# Mutating a helical minibinder against GL19027

The target was GL19027, a protein from the obscura group of fruit flies, and the sequence used may represent just one domain. Its binding site ran along helices that mixed hydrophobic and acidic side chains. The binder was an 89-residue miniprotein with three helices. All structures and binding changes described here were predicted by computation, not observed.

Target sequence: MSSLPRGFGRFLTPGSELNNELSQKIAVFDAMTIEREELDNDISLLRKQQADTEDRLAEALAEDEFQSFLSGQQVVAQSYTDLENIINQQIGSIVDKLAAKYERIVYLDNDLRKLKESIEKGVAAANAQLTSAASM

Starting binder: EEEEEEEEEEEEEEEDEKEKKRKKRVIKLLRKTFENTDKPIKIFGPRIPEEILEEFEEIEEKIKKAPSFTAKEIIELIKELREILRKLA

Predicted starting complex, target first:
């Protein structure tokens, strides 16, 4: 995936208001990119937890006779009705966390796109000034 | 001989009832998994590739026919739904 060229701020005059504003945008872009990568990792772990929980529940629900179902060291289900409640609680909690992270990804991808466009316009404007001065 | 035939019929009826109960329980998990897959799909909205939406819709049609499947086949549908989410992330 493409990212902003490294060293963007190095083409700008130190201390200028435009340079400071552009440098701040680049720093925010980099921080948001790191968060985006962390969200991918978080989602991968949550999906593994969901898969493990669903597999255990499917195996238990497919048995002809109910077996005790444990969470850690405690029996948390003593009937198929209890297992159905666990489906709502454990899997629902994992999916709620996933949904929140998917929502954050949608916001981040949109904000990253806008911020990248803003940074590119700022750099293009700076380059246009340099090119105009050089042609003189 | 008559007693053996009656015992065989009773065993077949018990096994059919066990499979019916297994399917009923596993279908509840399938429907919950579908709801849990549908939620992220709606969050992503127009960002989802059309081919993934078509695959999800095909699984939705299979879910309507789930009572005609075995419990093992229904569990495979749960795994197919889980793969949809993997393709999103």
């Amino acid at each position: 995936m493409s990212s902003l060229p490294r060293g963007f701020g190095r083409f700008l005059t130190p201390g200028s208001e435009l340079n400071n504003e552009l440098s701040q945008k680049i720093a925010v872009f980099d921080a948001m990119t790191i968060e985006r990568e962390e969200l991918d990792n978080d989602i991968s772990l949550l999906r593994k937890q969901q898969a493990d929980t669903e597999d255990r529940l499917a195996e238990a629900l497919a048995e002809d006779e109910f077996q005790s179902f444990l969470s850690g060291q405690q029996v948390v289900a003593q009937s198929y009705t209890d297992l159905e409640n666990i489906i709502n609680q454990q899997i629902g909690s994992i999916v709620d966390k996933l949904a929140a992270k998917y929502e954050r990804i949608v916001y981040l991808d949109n904000d990253l796109r806008k911020l990248k466009e803003s940074i590119e316009k700022g750099v293009a404007a700076a380059n246009a000034q340099l090119t105009s001065a050089a042609s003189m | 001989e008559e007693e053996e035939e009656e015992e065989e019929e009773e065993e077949e009826e018990e096994e059919d009832e066990k499979e019916k109960k297994r399917k009923k329980r596993v279908i509840k998990l399938l429907r919950k998994t579908f709801e849990n897959t549908d939620k992220p799909i709606k969050i992503f909205g127009p960002r989802i590739p059309e081919e993934i939406l078509e695959e999800f819709e095909e699984i939705e049609e299979k879910i309507k026919k789930a009572p005609s499947f075995t419990a093992k086949e229904i569990i495979e549908l749960i795994k197919e739904l889980r793969e949809i989410l993997r393709k999103l992330a």

Mutations were always in the binder, and each mutant was compared with the baseline, the best design up to that point.

## Lysine 32 to serine

Lys32, in the binder's first helix, lay against the target's Ile87. According to the model, changing it to serine greatly weakened binding, and the mutation was dropped. The mutant could not be placed confidently. Lysine's long hydrocarbon stem may have covered Ile87 in a way serine could not.

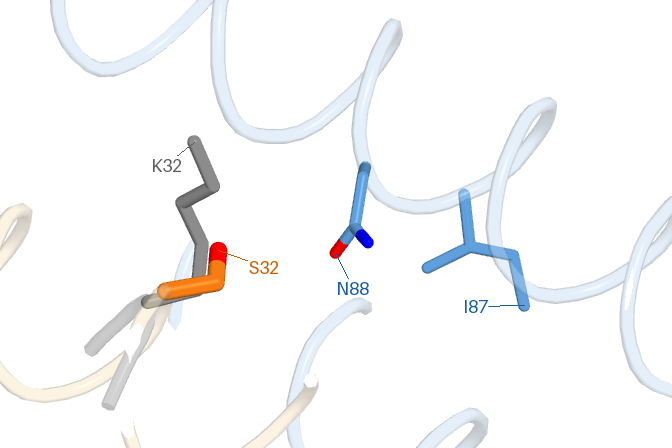
Lysine 32 to serine near target Ile87 and Asn88, with the old side chain gray, the new one orange and target residues blue. Each close-up shows one of several predicted models, with close polar atoms joined by dashes; the discussion ignores those that don't recur across predictions.

## Glutamate 83 to lysine and arginine 86 to leucine

In the third helix, Glu83 had no steady target contact and Arg86 only grazed the target's Arg47. Between baseline and mutant, the predicted better binder was the baseline, by far. No reliable pose emerged, and such sparse contacts explained little.

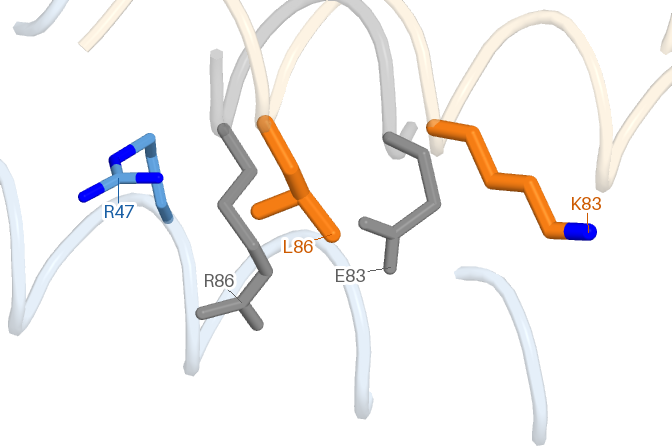
Glutamate 83 to lysine and arginine 86 to leucine, with target Arg47.

## Isoleucine 78 to phenylalanine

Ile78, in the third helix, just brushed the target's Glu54. With phenylalanine there, binding was expected to fall sharply, so the baseline stood. The pose became uncertain; perhaps the ring was too bulky for the binder's own packing.

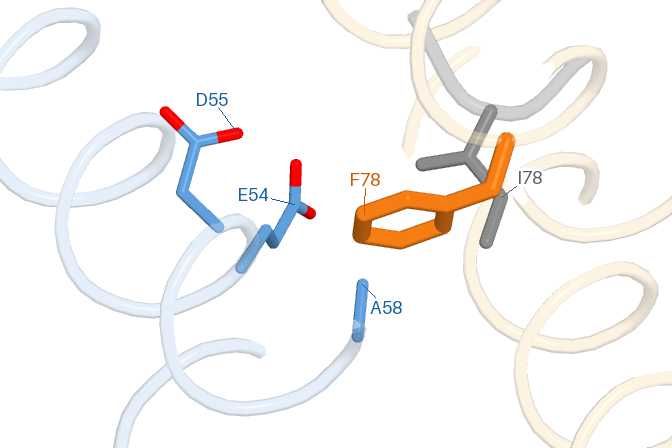
Isoleucine 78 to phenylalanine beside target Glu54, Asp55 and Ala58.

## Asparagine 36 to glutamine and isoleucine 75 to valine

Asn36, in the first helix, touched the target's Val95, while Ile75, in the third, rested on its Ala58. The model indicated much weaker binding, and neither mutation was kept. Both were conservative, and without a trustworthy pose their effects could not be separated.

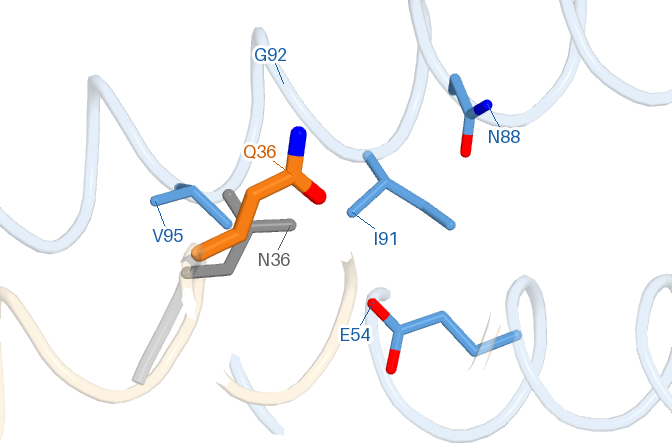
Asparagine 36 to glutamine near target Asn88, Ile91 and Val95.

## Arginine 22 to leucine and arginine 82 to lysine

Arg22, in the first helix, touched the target's Ala62 and formed a salt bridge with Asp64. Arg82, in the third, bridged to target Glu54 and Asp55, touched Ala51 and made a backbone hydrogen bond with Arg47. The predictions strongly preferred the baseline, which stayed. The mutant had no convincing placement. Leucine could not pair with Asp64, a possible cause, though the lysine was not tested alone.

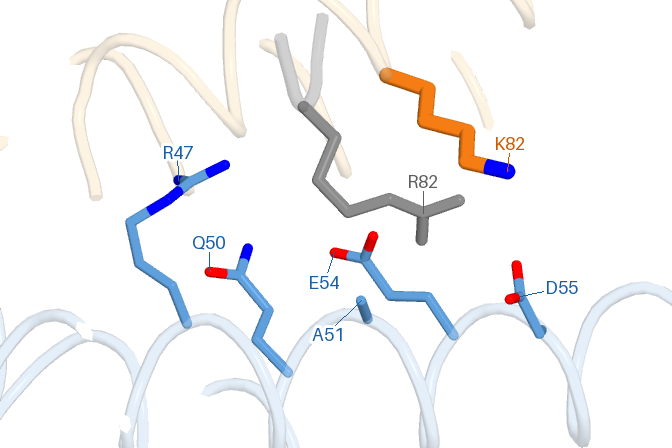
Arginine 82 to lysine, overlaid on the earlier design's pose, near target Ala51, Glu54 and Asp55.

## Alanine 89 to valine

Ala89, the binder's last residue, sat against the target's Ile43 and Tyr102. With valine, binding was expected to increase, and this mutant became the baseline. Val89 kept the Tyr102 contact but lost Ile43. Its larger hydrophobic surface may have suited the aromatic ring, although the contacts alone did not explain the gain.

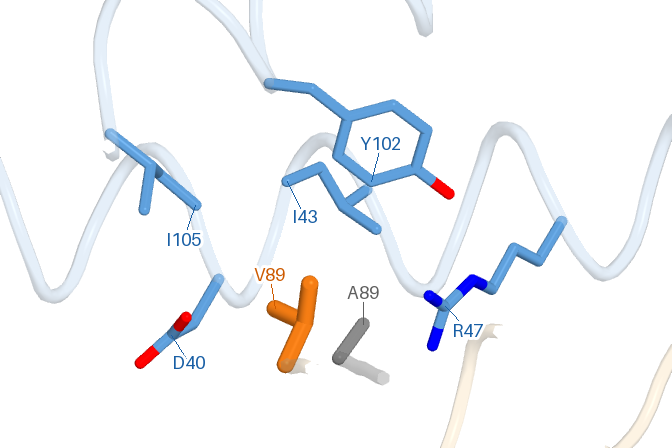
Alanine 89 to valine near target Ile43, Tyr102 and Ile105.

## Lysine 28 to isoleucine and arginine 86 to glutamine

In this baseline, Lys28 of the first helix only skimmed the target's Glu84, and Arg86 still grazed the target's Arg47. The model predicted stronger binding, and both mutations were carried forward.

Ile28 settled against target Tyr80 and Leu83, while Gln86 remained marginal. The binder's Lys24 picked up Tyr80, its Arg25 shifted from Tyr80 to Leu83, and its Arg47 lost packing against Val106. Better hydrophobic coverage could have helped, as could removing a positive charge near the target's arginine; neither mutation was isolated.

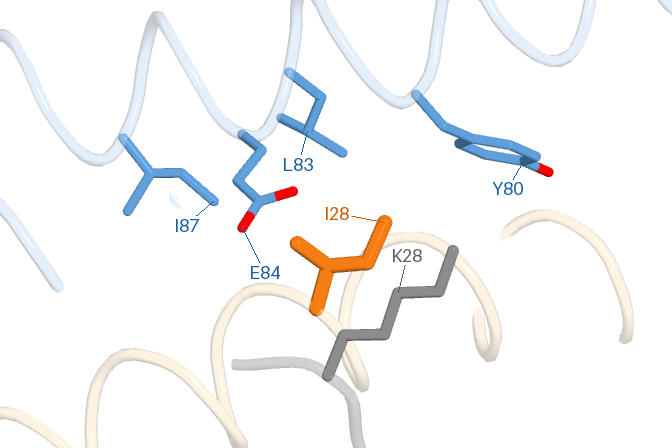
Lysine 28 to isoleucine near target Tyr80, Leu83, Glu84 and Ile87.

## Arginine 25 to tryptophan and isoleucine 43 to leucine

Both sat in the first helix. Arg25 hydrogen-bonded to the backbone of target Leu61 and Glu63 and lay against Leu61, Phe66 and Leu83. The binder's Ile43 touched target Ala99, Tyr102 and Glu103. Of the two designs, the baseline was computed to bind far better and was retained.

Trp25 touched Leu61, Tyr80, Leu83 and Glu84 but lacked the backbone hydrogen bonds, and Leu43 held only Tyr102. The binder's Ile28 also lost Leu83, and its Lys39 lost Ala99. Either mutation could have been costly.

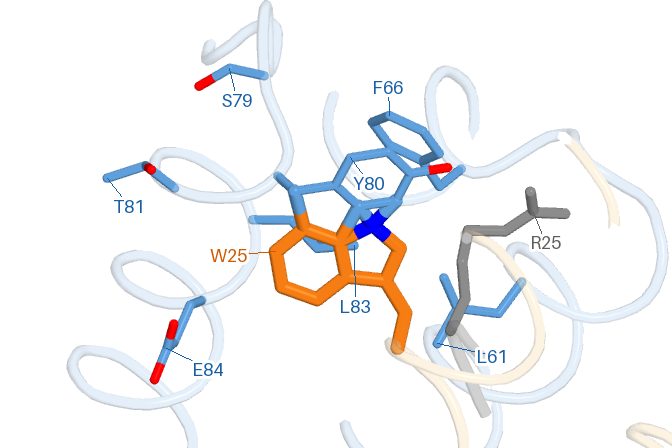
Arginine 25 to tryptophan among target Leu61, Phe66, Tyr80, Leu83 and Glu84.

## Isoleucine 43 to tyrosine

Here the binder's Ile43, against target Ala99, Tyr102 and Glu103, was changed alone. Binding was expected to drop steeply, and isoleucine stayed. Tyr43 touched the same residues and binder Val89 regained the target's Ile43, so the contacts did not account for the loss. Together with the leucine mutant, this suggested that isoleucine's particular shape mattered.

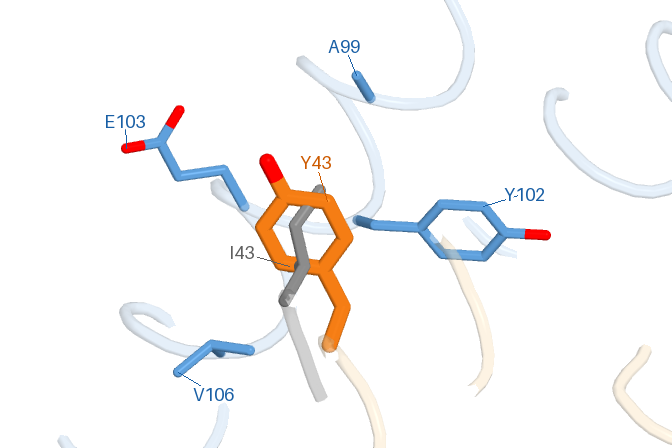
Isoleucine 43 to tyrosine beside target Ala99, Tyr102, Glu103 and Val106.

## Arginine 22 to leucine and leucine 85 to phenylalanine

Arg22 still touched the target's Ala62 and paired with Asp64. Leu85, in the third helix, made a backbone hydrogen bond with the target's Arg47. Modelled binding decreased greatly, with no dependable pose, and the pair was discarded. Both mutants carrying Leu22 had now fared badly, casting suspicion on the loss of that salt bridge, but each had a second mutation.

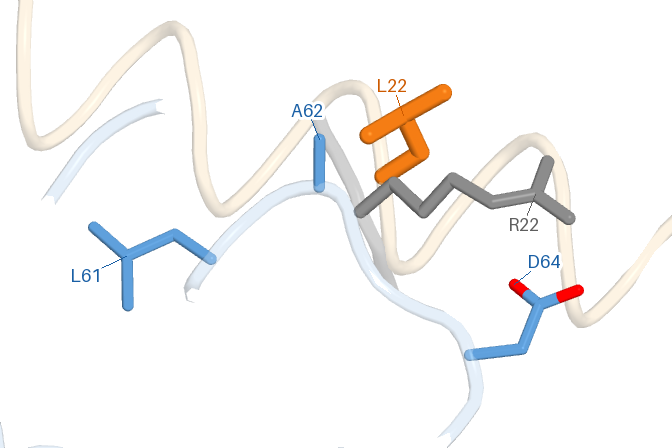
Arginine 22 to leucine, overlaid on the earlier design's pose, near target Leu61, Ala62 and Asp64.

## Proline 40 to phenylalanine

Pro40, in the first helix, touched only the target's Tyr102. The predicted better binder was the mutant, which became the baseline.

Phe40 spread across target Val95, Leu98, Ala99 and Tyr102, probably filling a hydrophobic patch that proline had left open. Removing proline may also have steadied the helix. The binder's Arg47 regained Val106 and no longer sat close to the target's like-charged Arg36. Binder Val26 gained Ala62 and Arg82 gained Gln50, while Lys39 lost Ala99.

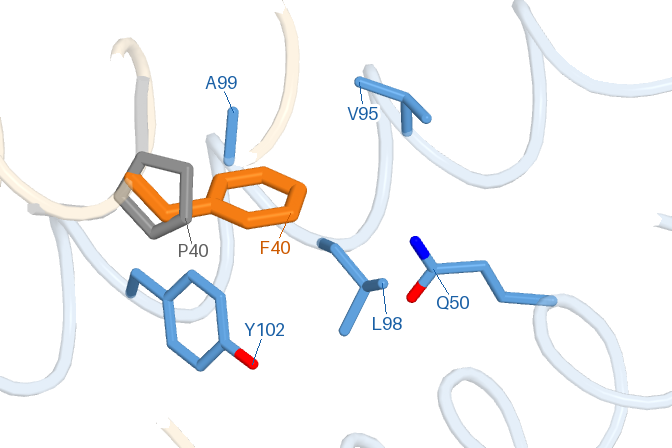
Proline 40 to phenylalanine beside target Val95, Leu98, Ala99 and Tyr102.

## Isoleucine 75 to lysine

Ile75 rested on the target's Ala58. With lysine, binding was expected to stay about level, so the baseline was unchanged. Lys75 kept the contact, presumably through its hydrocarbon stem.

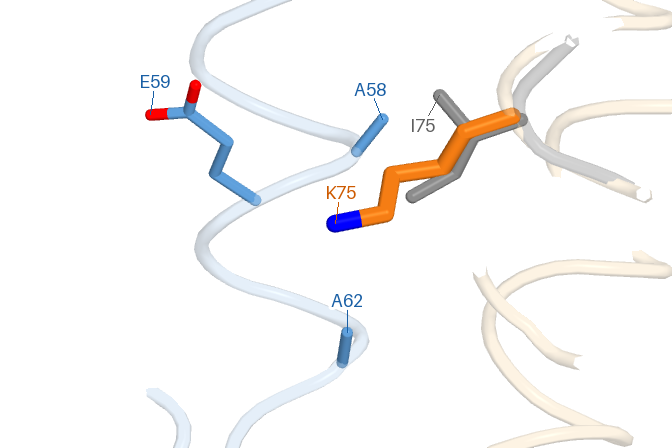
Isoleucine 75 to lysine near target Ala58, Glu59 and Ala62.

## Arginine 47 to lysine and arginine 82 to glutamine

The binder's Arg47, in a loop, lay against target Val106, hydrogen-bonded to its backbone and paired with Asp109. Arg82 touched target Gln50 and Ala51 and bridged to Glu54 and Asp55. According to the model, binding was essentially unaffected, and neither mutation was adopted.

Lys47 made only a glancing contact with Val106. Gln82 kept Ala51 and hydrogen-bonded to both acids, while the binder's Lys79 formed a salt bridge with Asp55, perhaps compensating for the lost charge.

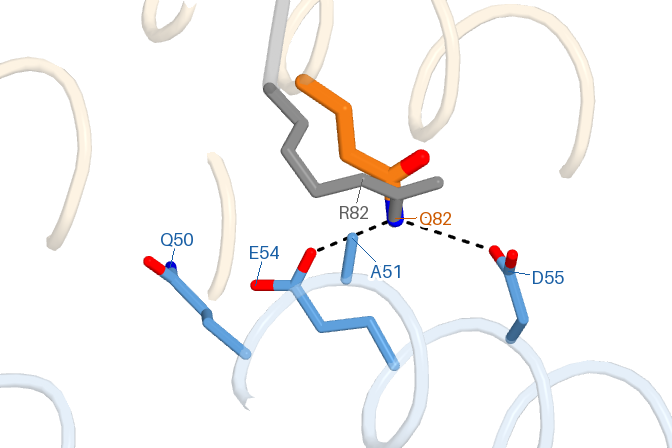
Arginine 82 to glutamine near target Gln50, Ala51, Glu54 and Asp55.

## Phenylalanine 40 to alanine and alanine 71 to tryptophan

Phe40 covered target Val95, Leu98, Ala99 and Tyr102; Ala71, in the third helix, had no steady target contact. The baseline was predicted to bind better and remained in place.

Trp71 reached the target's Ala62, but Ala40 held only Tyr102, and the neighboring gains that came with Phe40 were reversed. Alanine, like proline, left the patch uncovered, which suggested that the ring mattered more than simply removing proline, though tryptophan may have contributed to the decline.

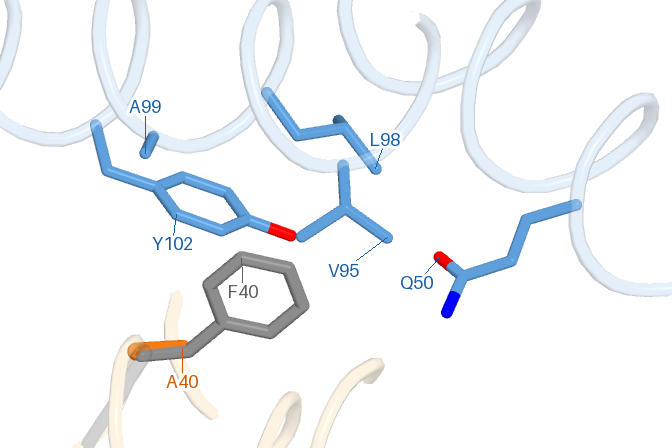
Phenylalanine 40 to alanine near target Val95, Leu98, Ala99 and Tyr102.

## Arginine 82 to glutamine

Arg82, with its salt bridges to target Glu54 and Asp55, was now mutated alone. Binding was expected to hold about even, and arginine was retained. Hydrogen bonds again replaced the bridges, and binder Lys79 again paired with Asp55. This result also implied that the earlier lysine at binder position 47 had cost little.

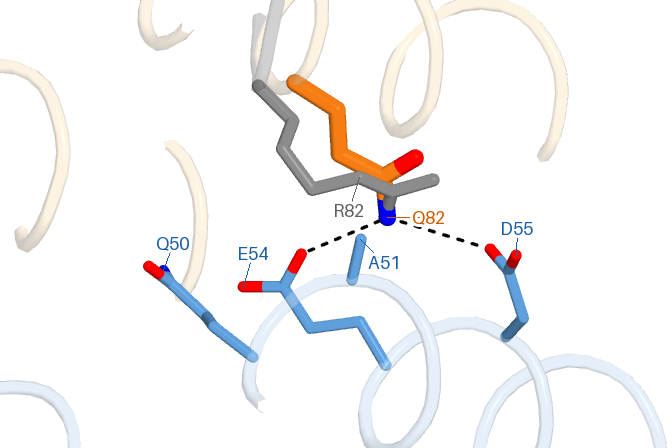
Arginine 82 to glutamine, as a single mutation, beside target Ala51, Glu54 and Asp55.

## Isoleucine 63 to valine

Ile63, in the second helix, made no lasting target contact. The model found binding about the same, and the baseline stood. Val63 also stayed off the interface, where losing a methyl group apparently mattered little.

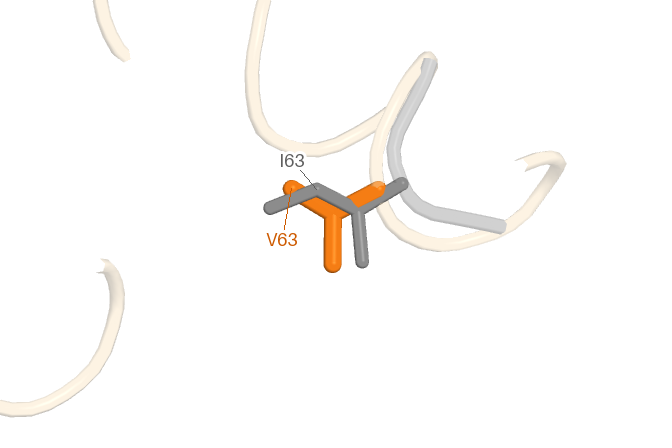
Isoleucine 63 to valine, with no target residue close enough to be drawn.

## The final design and what the target wants

The best design combined lysine 28 to isoleucine, proline 40 to phenylalanine, arginine 86 to glutamine and alanine 89 to valine. It was predicted to bind far better than the start, with a confidently modelled interface.

Final binder: EEEEEEEEEEEEEEEDEKEKKRKKRVIILLRKTFENTDKFIKIFGPRIPEEILEEFEEIEEKIKKAPSFTAKEIIELIKELREILQKLV

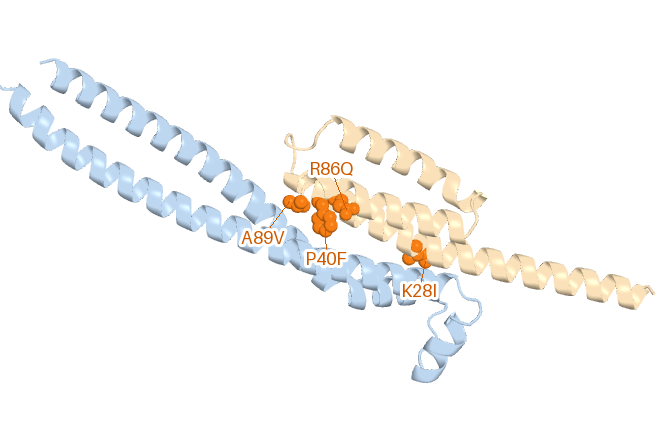
The final complex, with the target pale blue, the binder pale orange and side chains that differ from the start as orange spheres.

The predictions favored a long first helix laying hydrophobic side chains along the target. At one end, binder Ile28 met Tyr80, Val26 met Leu61 and Ala62, and Leu29 covered Leu57, Ala58, Leu61 and Ile87. At the other, binder Phe40, Ile43, Phe44 and Val89 gathered around Tyr102. There the best-supported choices were a large aromatic at 40, isoleucine at 43 and valine over alanine at 89.

Long basic residues completed the modelled interface: binder Lys32 on Ile87, Arg22 at Asp64, Arg25 at the backbone of Leu61 and Glu63, and Lys39 at Asp96. Binder positions 47, 75 and 82 were more forgiving, accepting lysine, lysine and glutamine respectively.

The predictions argued against serine at binder position 32, tyrosine at 43 and phenylalanine at 78. On the less certain evidence of paired mutations, they also discouraged shrinking Phe40 or trading Arg22 or Arg25 for a hydrophobic residue.